# A nanobody against a YlxR domain-containing protein

The target is a YlxR domain-containing protein from Actinomycetota: MNPVRTCIGCRSRSQKNVLLRIVSVDSQVVVDVNAVLPGRGAWIHPTRACFDSAVKRRAFGRAFRVSSSLDTQPLENRLNG

The starting nanobody, numbered sequentially along its chain, is: DVQLVESGGGLVQPGGSLRLSCAASGFTSGIEVMGWFRQAPGKEREFIGAIILSSGSTFYAVSVKGRFTISRDNSKNTLYLQMNSLRPEDTAVYYCAAMTYDRSTRKDSLYWGQGTLVTVSS

Predicted structure:
């Protein structure tokens, strides 16, 4: 059985292996490779479409329950290179 | 090529202190996070703490907060774990880990060291 998670961008359920786990530390998004870091995490497809949707809907702040702006550049760098 | 080499483990009495080192070499780019984990016999690997290299932010597991401190020597590419007020339950093999992102291949990778044994016993 392949674990399934919901992408915070498109809100579709997908297998964990096509999603990135991300966590928030000191108002910055951190990509959690192999899901080994603790804390409230979120899952997202590493695509421009899902990233833009998450930004538009303020999904990062809501998922991490933070009131301050978040630096999403580490995730954005993975979308375009 | 890529190596993480831990050192500094050993036998120490309860209440004592020990400092672990992790030397990173062979990384051509993109270490974003370095951290420490530990595994006691018969238990699952446990997160200890990590540092985000771009900001210097550190965060820790509740079980070690206030007793363990992560620091880094940027000029030597070395990660440290200062362990104070050691207890028998801190006995474990301690592993250094690094999370990287390679822009040219668009690949995230997680690297582990071989581990260093810490034994806290009278």
């Amino acid at each position: 059985m392949n674990p399934v998670r919901t992408c915070i961008g498109c809100r579709s359920r997908s297998q964990k292996n096509v999603l990135l786990r991300i966590v928030s530390v000191d108002s910055q998004v951190v990509v959690d490779v192999n899901a080994v870091l603790p804390g409230r995490g979120a899952w997202i497809h590493p695509t421009r479409a899902c990233f833009d949707s998450a930004v538009k809907r303020r999904a990062f702040g809501r998922a991490f329950r933070v009131s301050s702006s978040l630096d999403t550049q580490p995730l954005e760098n993975r979308l375009n290179g | 090529d890529v190596q993480l080499v831990e050192s500094g483990g050993g036998l120490v009495q309860p209440g004592g202190s020990l400092r672990l080192s992790c030397a990173a070499s062979g990384f051509t780019s993109g270490i974003e996070v370095m951290g420490w984990f530990r595994q006691a016999p018969g238990k699952e690997r446990e997160f200890i703490g990590a540092i985000i290299l771009s900001s210097g932010s550190t965060f820790y597991a509740v079980s070690v907060k206030g007793r363990f401190t992560i620091s880094r020597d940027n000029s030597k590419n070395t990660l440290y774990l200062q362990m104070n007020s050691l207890r028998p339950e801190d006995t474990a093999v301690y592993y250094c880990a690094a999370m990287t992102y390679d822009r040219s291949t668009r690949k995230d990778s997680l690297y582990w060291g071989q581990g260093t044994l810490v034994t806290v016993s009278s």

Structures and binding changes alike come from computer prediction, not from the lab.

## CDR3 and CDR2 against the target's valines

Our first step, S109→T in CDR3, is expected to weaken binding. Serine only grazes the target's V33, and threonine grazes N34 instead. Farther away, the binder's F47 loses the target's L37, so the extra methyl may shift the fit. The starting sequence remains our working design.

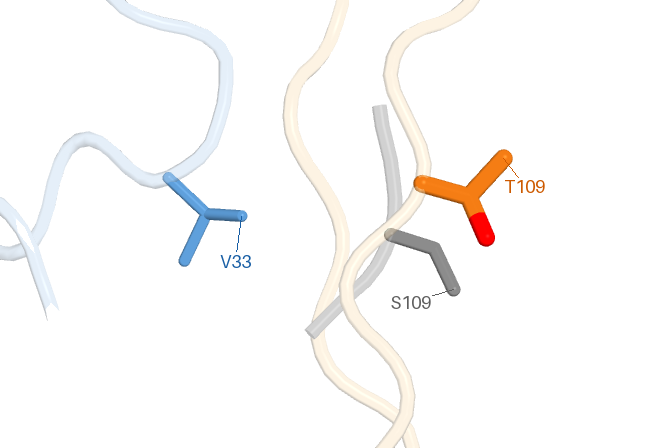
S109→T beside target V33, with the old side chain gray, the new one orange and the target blue. The close-ups each come from a single predicted structure, whose polar contacts are dashed; the text follows the consensus of the predictions, so the two can differ.

We next assess I52→L with L110→P. The predicted verdict is a large loss. In CDR2, I52 rests on the target's V25, Q28 and V30, while L110 in CDR3 covers its V33, N34 and V36. The variant cannot be placed reliably. Proline's constrained backbone is a plausible cause, but either substitution could contribute.

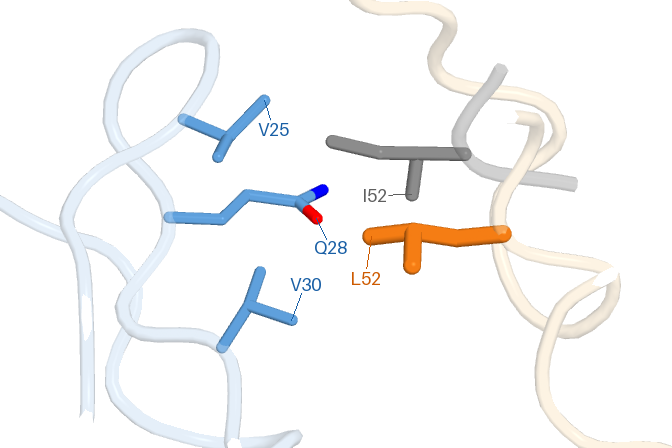
I52→L among target V25, Q28 and V30.

Now the binder receives M99→F and D108→T, and the computed outcome is a steep decline. M99 lies against the target's V33 and L37; D108 touches V33 and forms a salt bridge with the target's R78. Threonine lacks that charge, and phenylalanine is stiffer than methionine, but there is no dependable bound structure to check either explanation against.

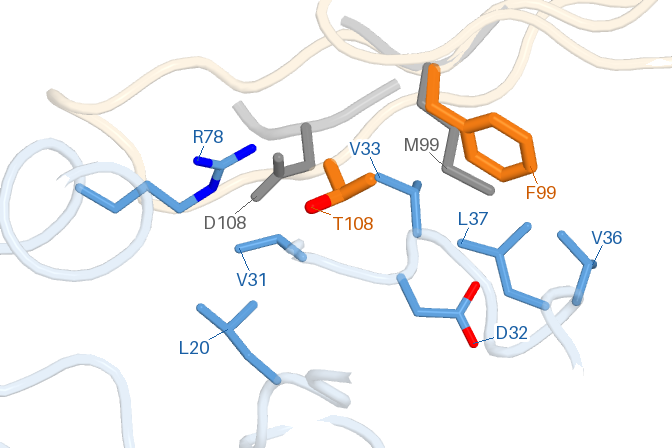
D108→T and M99→F laid onto the earlier design's pose, near target V33, L37 and R78.

Compared with the working design, the binder carrying F59→L and M99→K shows a loss of predicted affinity. Position 59 keeps the target's V25 and P38 but lets go of L37. Lysine leaves the target's V33 and L37 for N34, bringing its positive charge near R78, which probably repels it. The binder's F47 and I52 also lose packing.

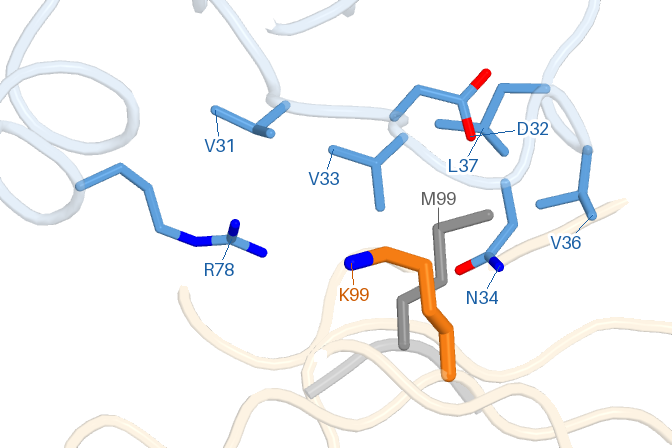
M99→K near target V33, N34, L37 and R78.

Next comes the binder carrying I52→L and M99→Y, which is predicted to fall far short of the working design. Both original side chains sit on largely nonpolar surface, and no clear binding arrangement emerges without them. Tyrosine may be too bulky, though we cannot separate its effect from leucine's.

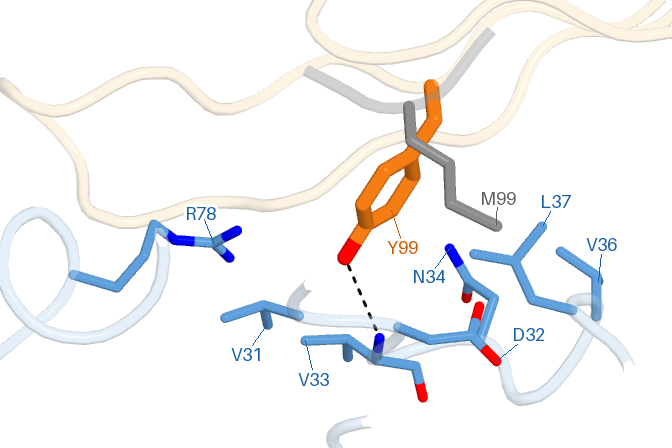
M99→Y near target V33, V36, L37 and R78.

M99→Q alone is expected to weaken binding sharply. Methionine's packing against the target's V33 and L37 gives way to an uncertain pose. Glutamine is similar in length but polar, which suggests that this spot needs methionine's greasy character as well as its reach.

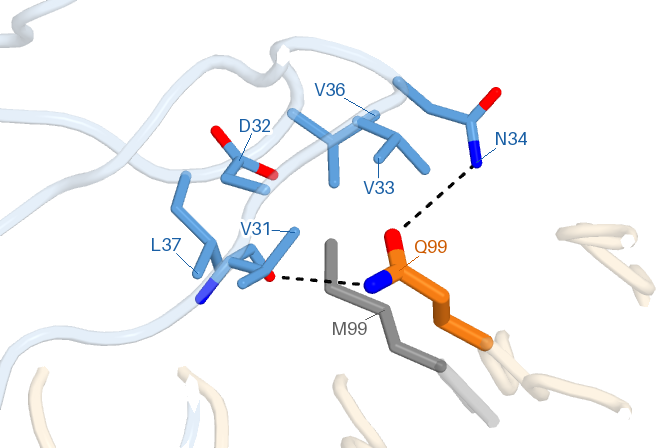
M99→Q beside target V33 and L37.

## Around the target's R78 and V33

We assess Y101→W with R103→Q, and the predicted verdict is a gain. Tryptophan lies against the target's R78, as tyrosine does, and its broader ring may better suit arginine's flat, charged end. At 103, packing against the target's N77 dwindles to a light touch. Removing a positive charge near R78 could also help, so the credit belongs to the pair. Both enter the working design.

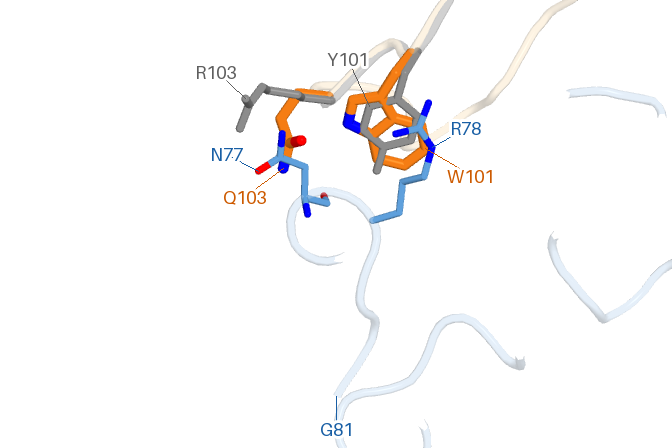
Y101→W and R103→Q with target N77, R78 and G81.

The next step makes one substitution, S109→G, and computed binding is about the same. Glycine brushes the target's V33 just as serine does, so the hydroxyl seems to contribute little. We keep serine.

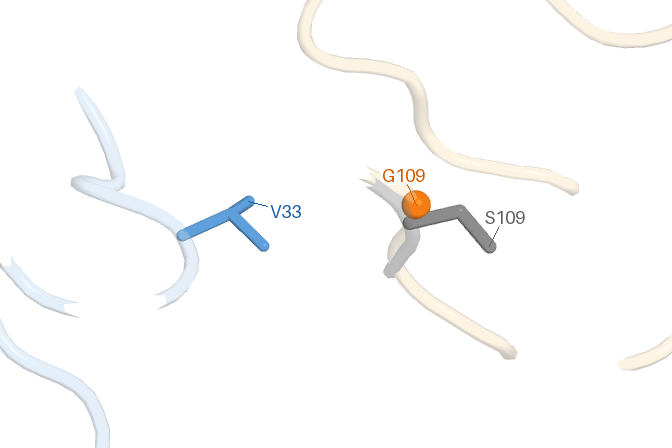
S109→G next to target V33.

## CDR2 and the target's V25, L37 and P38

Against the working design, the binder carrying F59→W shows a gain in predicted affinity. Both rings contact the target's V25 and L37, so new partners do not explain it. Perhaps the larger ring covers these nonpolar side chains more fully. W59 is carried forward.

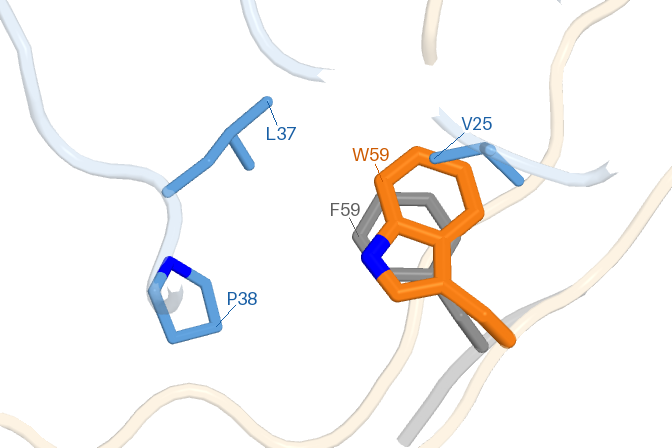
F59→W with target V25, L37 and P38.

Now take the binder carrying W59→F and R106→G, which is modelled to bind far less well than the working design. Phenylalanine touches the target's V25, L37 and P38, but undoes the previous step. Glycine gives up R106's hydrogen bonds to the target's N80 and to the backbone of R78 and L79, which probably adds to the cost. The binder's F47 and L110 also lose the target's L37 and V36, respectively.

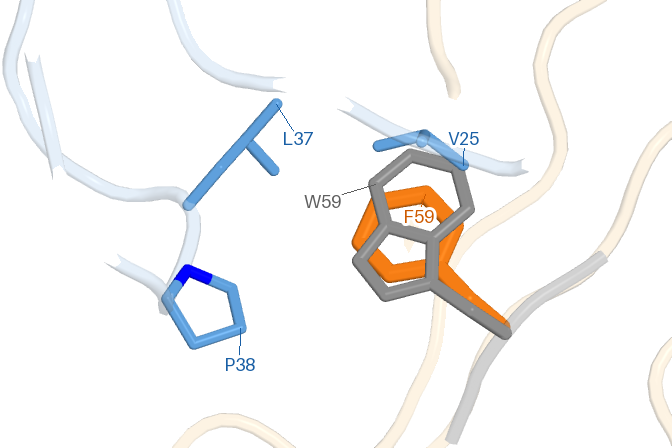
W59→F with target V25, L37 and P38.

W59→I is expected to weaken binding. Isoleucine reaches only the target's P38, leaving V25 and L37. Around the target's Q28, the binder gains a hydrogen bond from S54 but loses one from S57, along with I52's contact. L110 also leaves the target's V36. A small, branched side chain apparently cannot stand in for the broad ring.

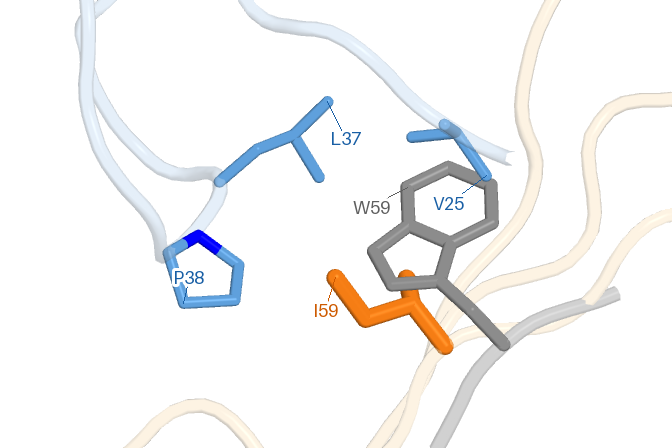
W59→I with target V25, L37 and P38.

## CDR3 between the target's helix and loop

We assess W101→D with S109→W. The computed verdict is a large loss. Aspartate removes the ring lying against the target's R78, while tryptophan adds bulk where serine only skims the target's V33. Either might disrupt binding, but the new contacts are too uncertain to tell us.

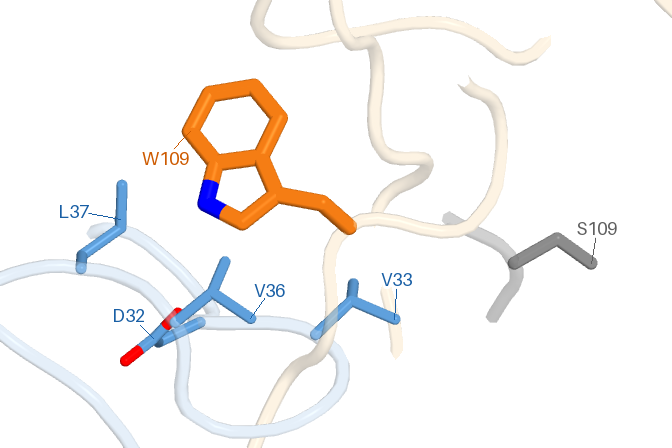
S109→W laid onto the earlier design's pose, near target D32, V33, V36 and L37.

The binder now takes W101→T and D108→E, and predicted binding declines steeply. Both original residues engage the target's R78, and the variant finds no convincing placement. Glutamate preserves the negative charge, so charge alone seems insufficient when the acid grows longer and the ring disappears.

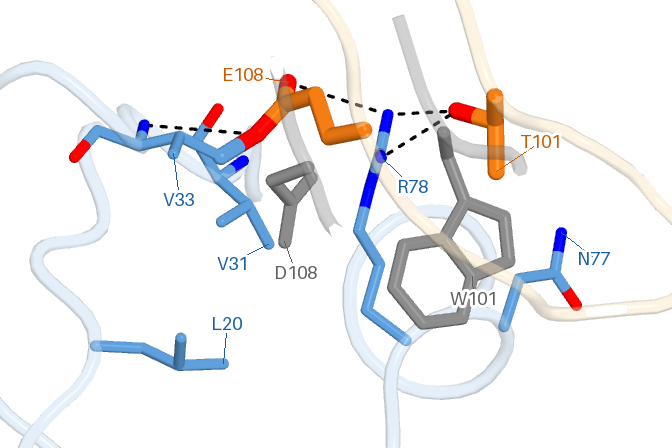
D108→E and W101→T near target V33, N77 and R78.

## Across both binder loops

Relative to the working design, the binder carrying W59→L and W101→Y shows lower predicted affinity. Leucine holds the target's V25 but trades L37 for P38, and contacts with Q28 and V36 change as they do with isoleucine. Tyrosine stays on the target's R78 and adds a hydrogen bond to the backbone of N77. Notice that an added hydrogen bond need not make a better interface.

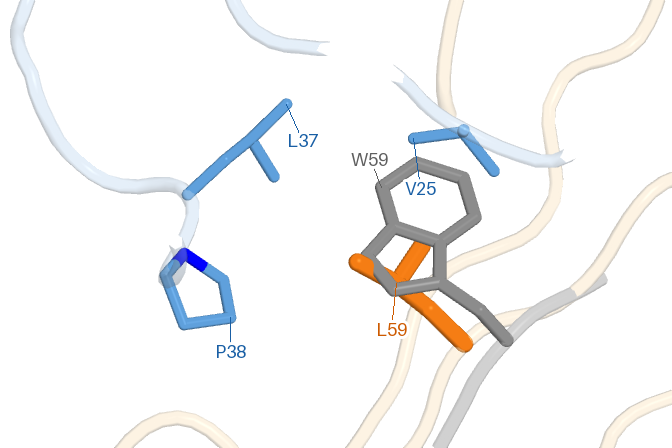
W59→L with target V25, L37 and P38.

Then we have the binder carrying I52→L and W101→Y, which is predicted to underperform the working design. Leucine keeps the target's V25, Q28 and V30, and tyrosine again meets R78 and the N77 backbone. The binder's S57 loses its hydrogen bond to Q28. These contacts explain little, and either substitution could be responsible.

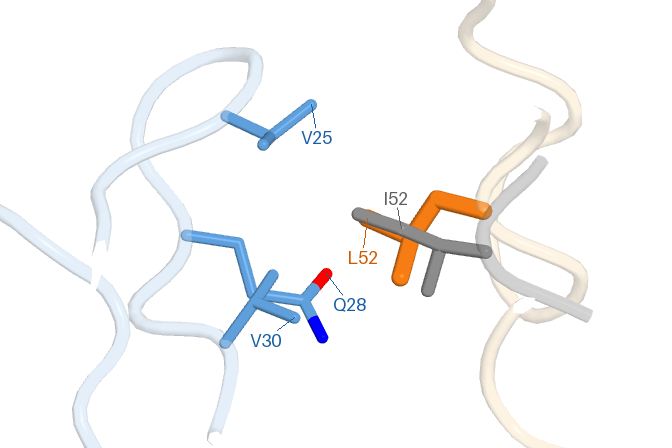
I52→L beside target V25, Q28 and V30.

W59→F with M99→Q is expected to weaken binding greatly. Position 59 slips off the target's V25 and L37 and merely grazes P38. Glutamine keeps the target's V33 and hydrogen-bonds to the backbone of V31 and V33, but also loses L37. The polar contacts seem a poor exchange for nonpolar packing.

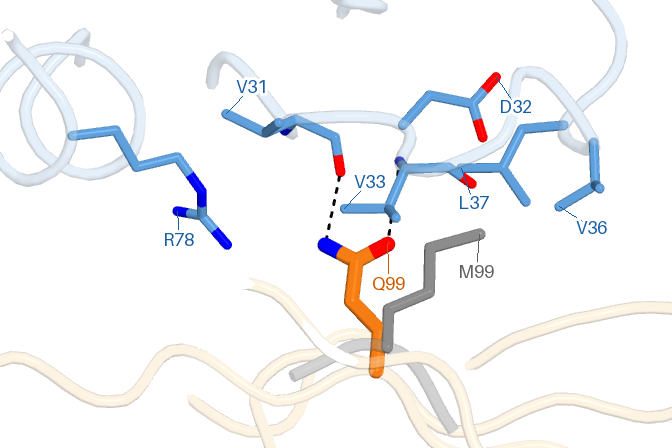
M99→Q near target V31, V33 and L37.

We assess D108→Q with L110→Y, and the predicted verdict is a heavy loss. Glutamine bonds to the backbone of the target's V31 and V33 but forfeits the R78 salt bridge. Tyrosine retains packing with the target's N34 and V36, though not V33, and bonds to D32 and the backbone of V33 and N34. Elsewhere, the binder's W112 picks up V36, while its F47, I52 and M99 each lose a contact. The missing charge and disturbed packing plausibly outweigh the new bonds.

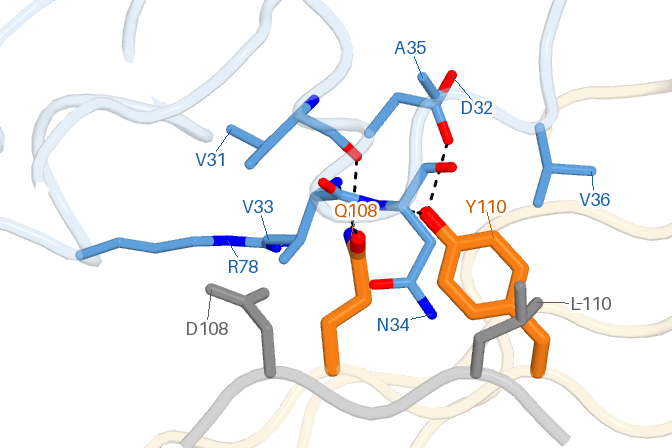
L110→Y and D108→Q near target V31, D32, V33, N34, V36 and R78.

## The whole interface

The best design by prediction carries F59→W, Y101→W and R103→Q: DVQLVESGGGLVQPGGSLRLSCAASGFTSGIEVMGWFRQAPGKEREFIGAIILSSGSTWYAVSVKGRFTISRDNSKNTLYLQMNSLRPEDTAVYYCAAMTWDQSTRKDSLYWGQGTLVTVSS

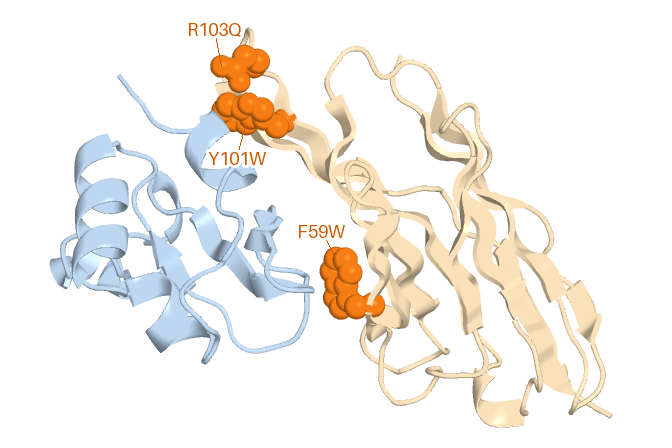
The final complex, with the target pale blue, the binder pale orange and side chains that differ from the start as orange spheres.

So what does this target want? The predictions favor nonpolar cover over its V25, V33, V36 and L37. The clearest evidence is at binder position 59, where tryptophan beats phenylalanine and isoleucine, and at 99, where methionine far outdoes glutamine. I52 and L110 look worth keeping, though they change only in paired substitutions. Framework residues F37 and F47 complete this surface and go untested.

Around the target's R78, the favored binder offers a broad ring at 101 together with glutamine at 103, aspartate at 108 for a salt bridge, and arginine at 106 for backbone hydrogen bonds. These preferences also rest on paired substitutions, and the binder's E32, never varied, adds its own salt bridge.

The predictions argue against polar, charged or aromatic residues at 99, smaller side chains at 59, added bulk at 109, and giving up packing or a salt bridge in exchange for extra hydrogen bonds.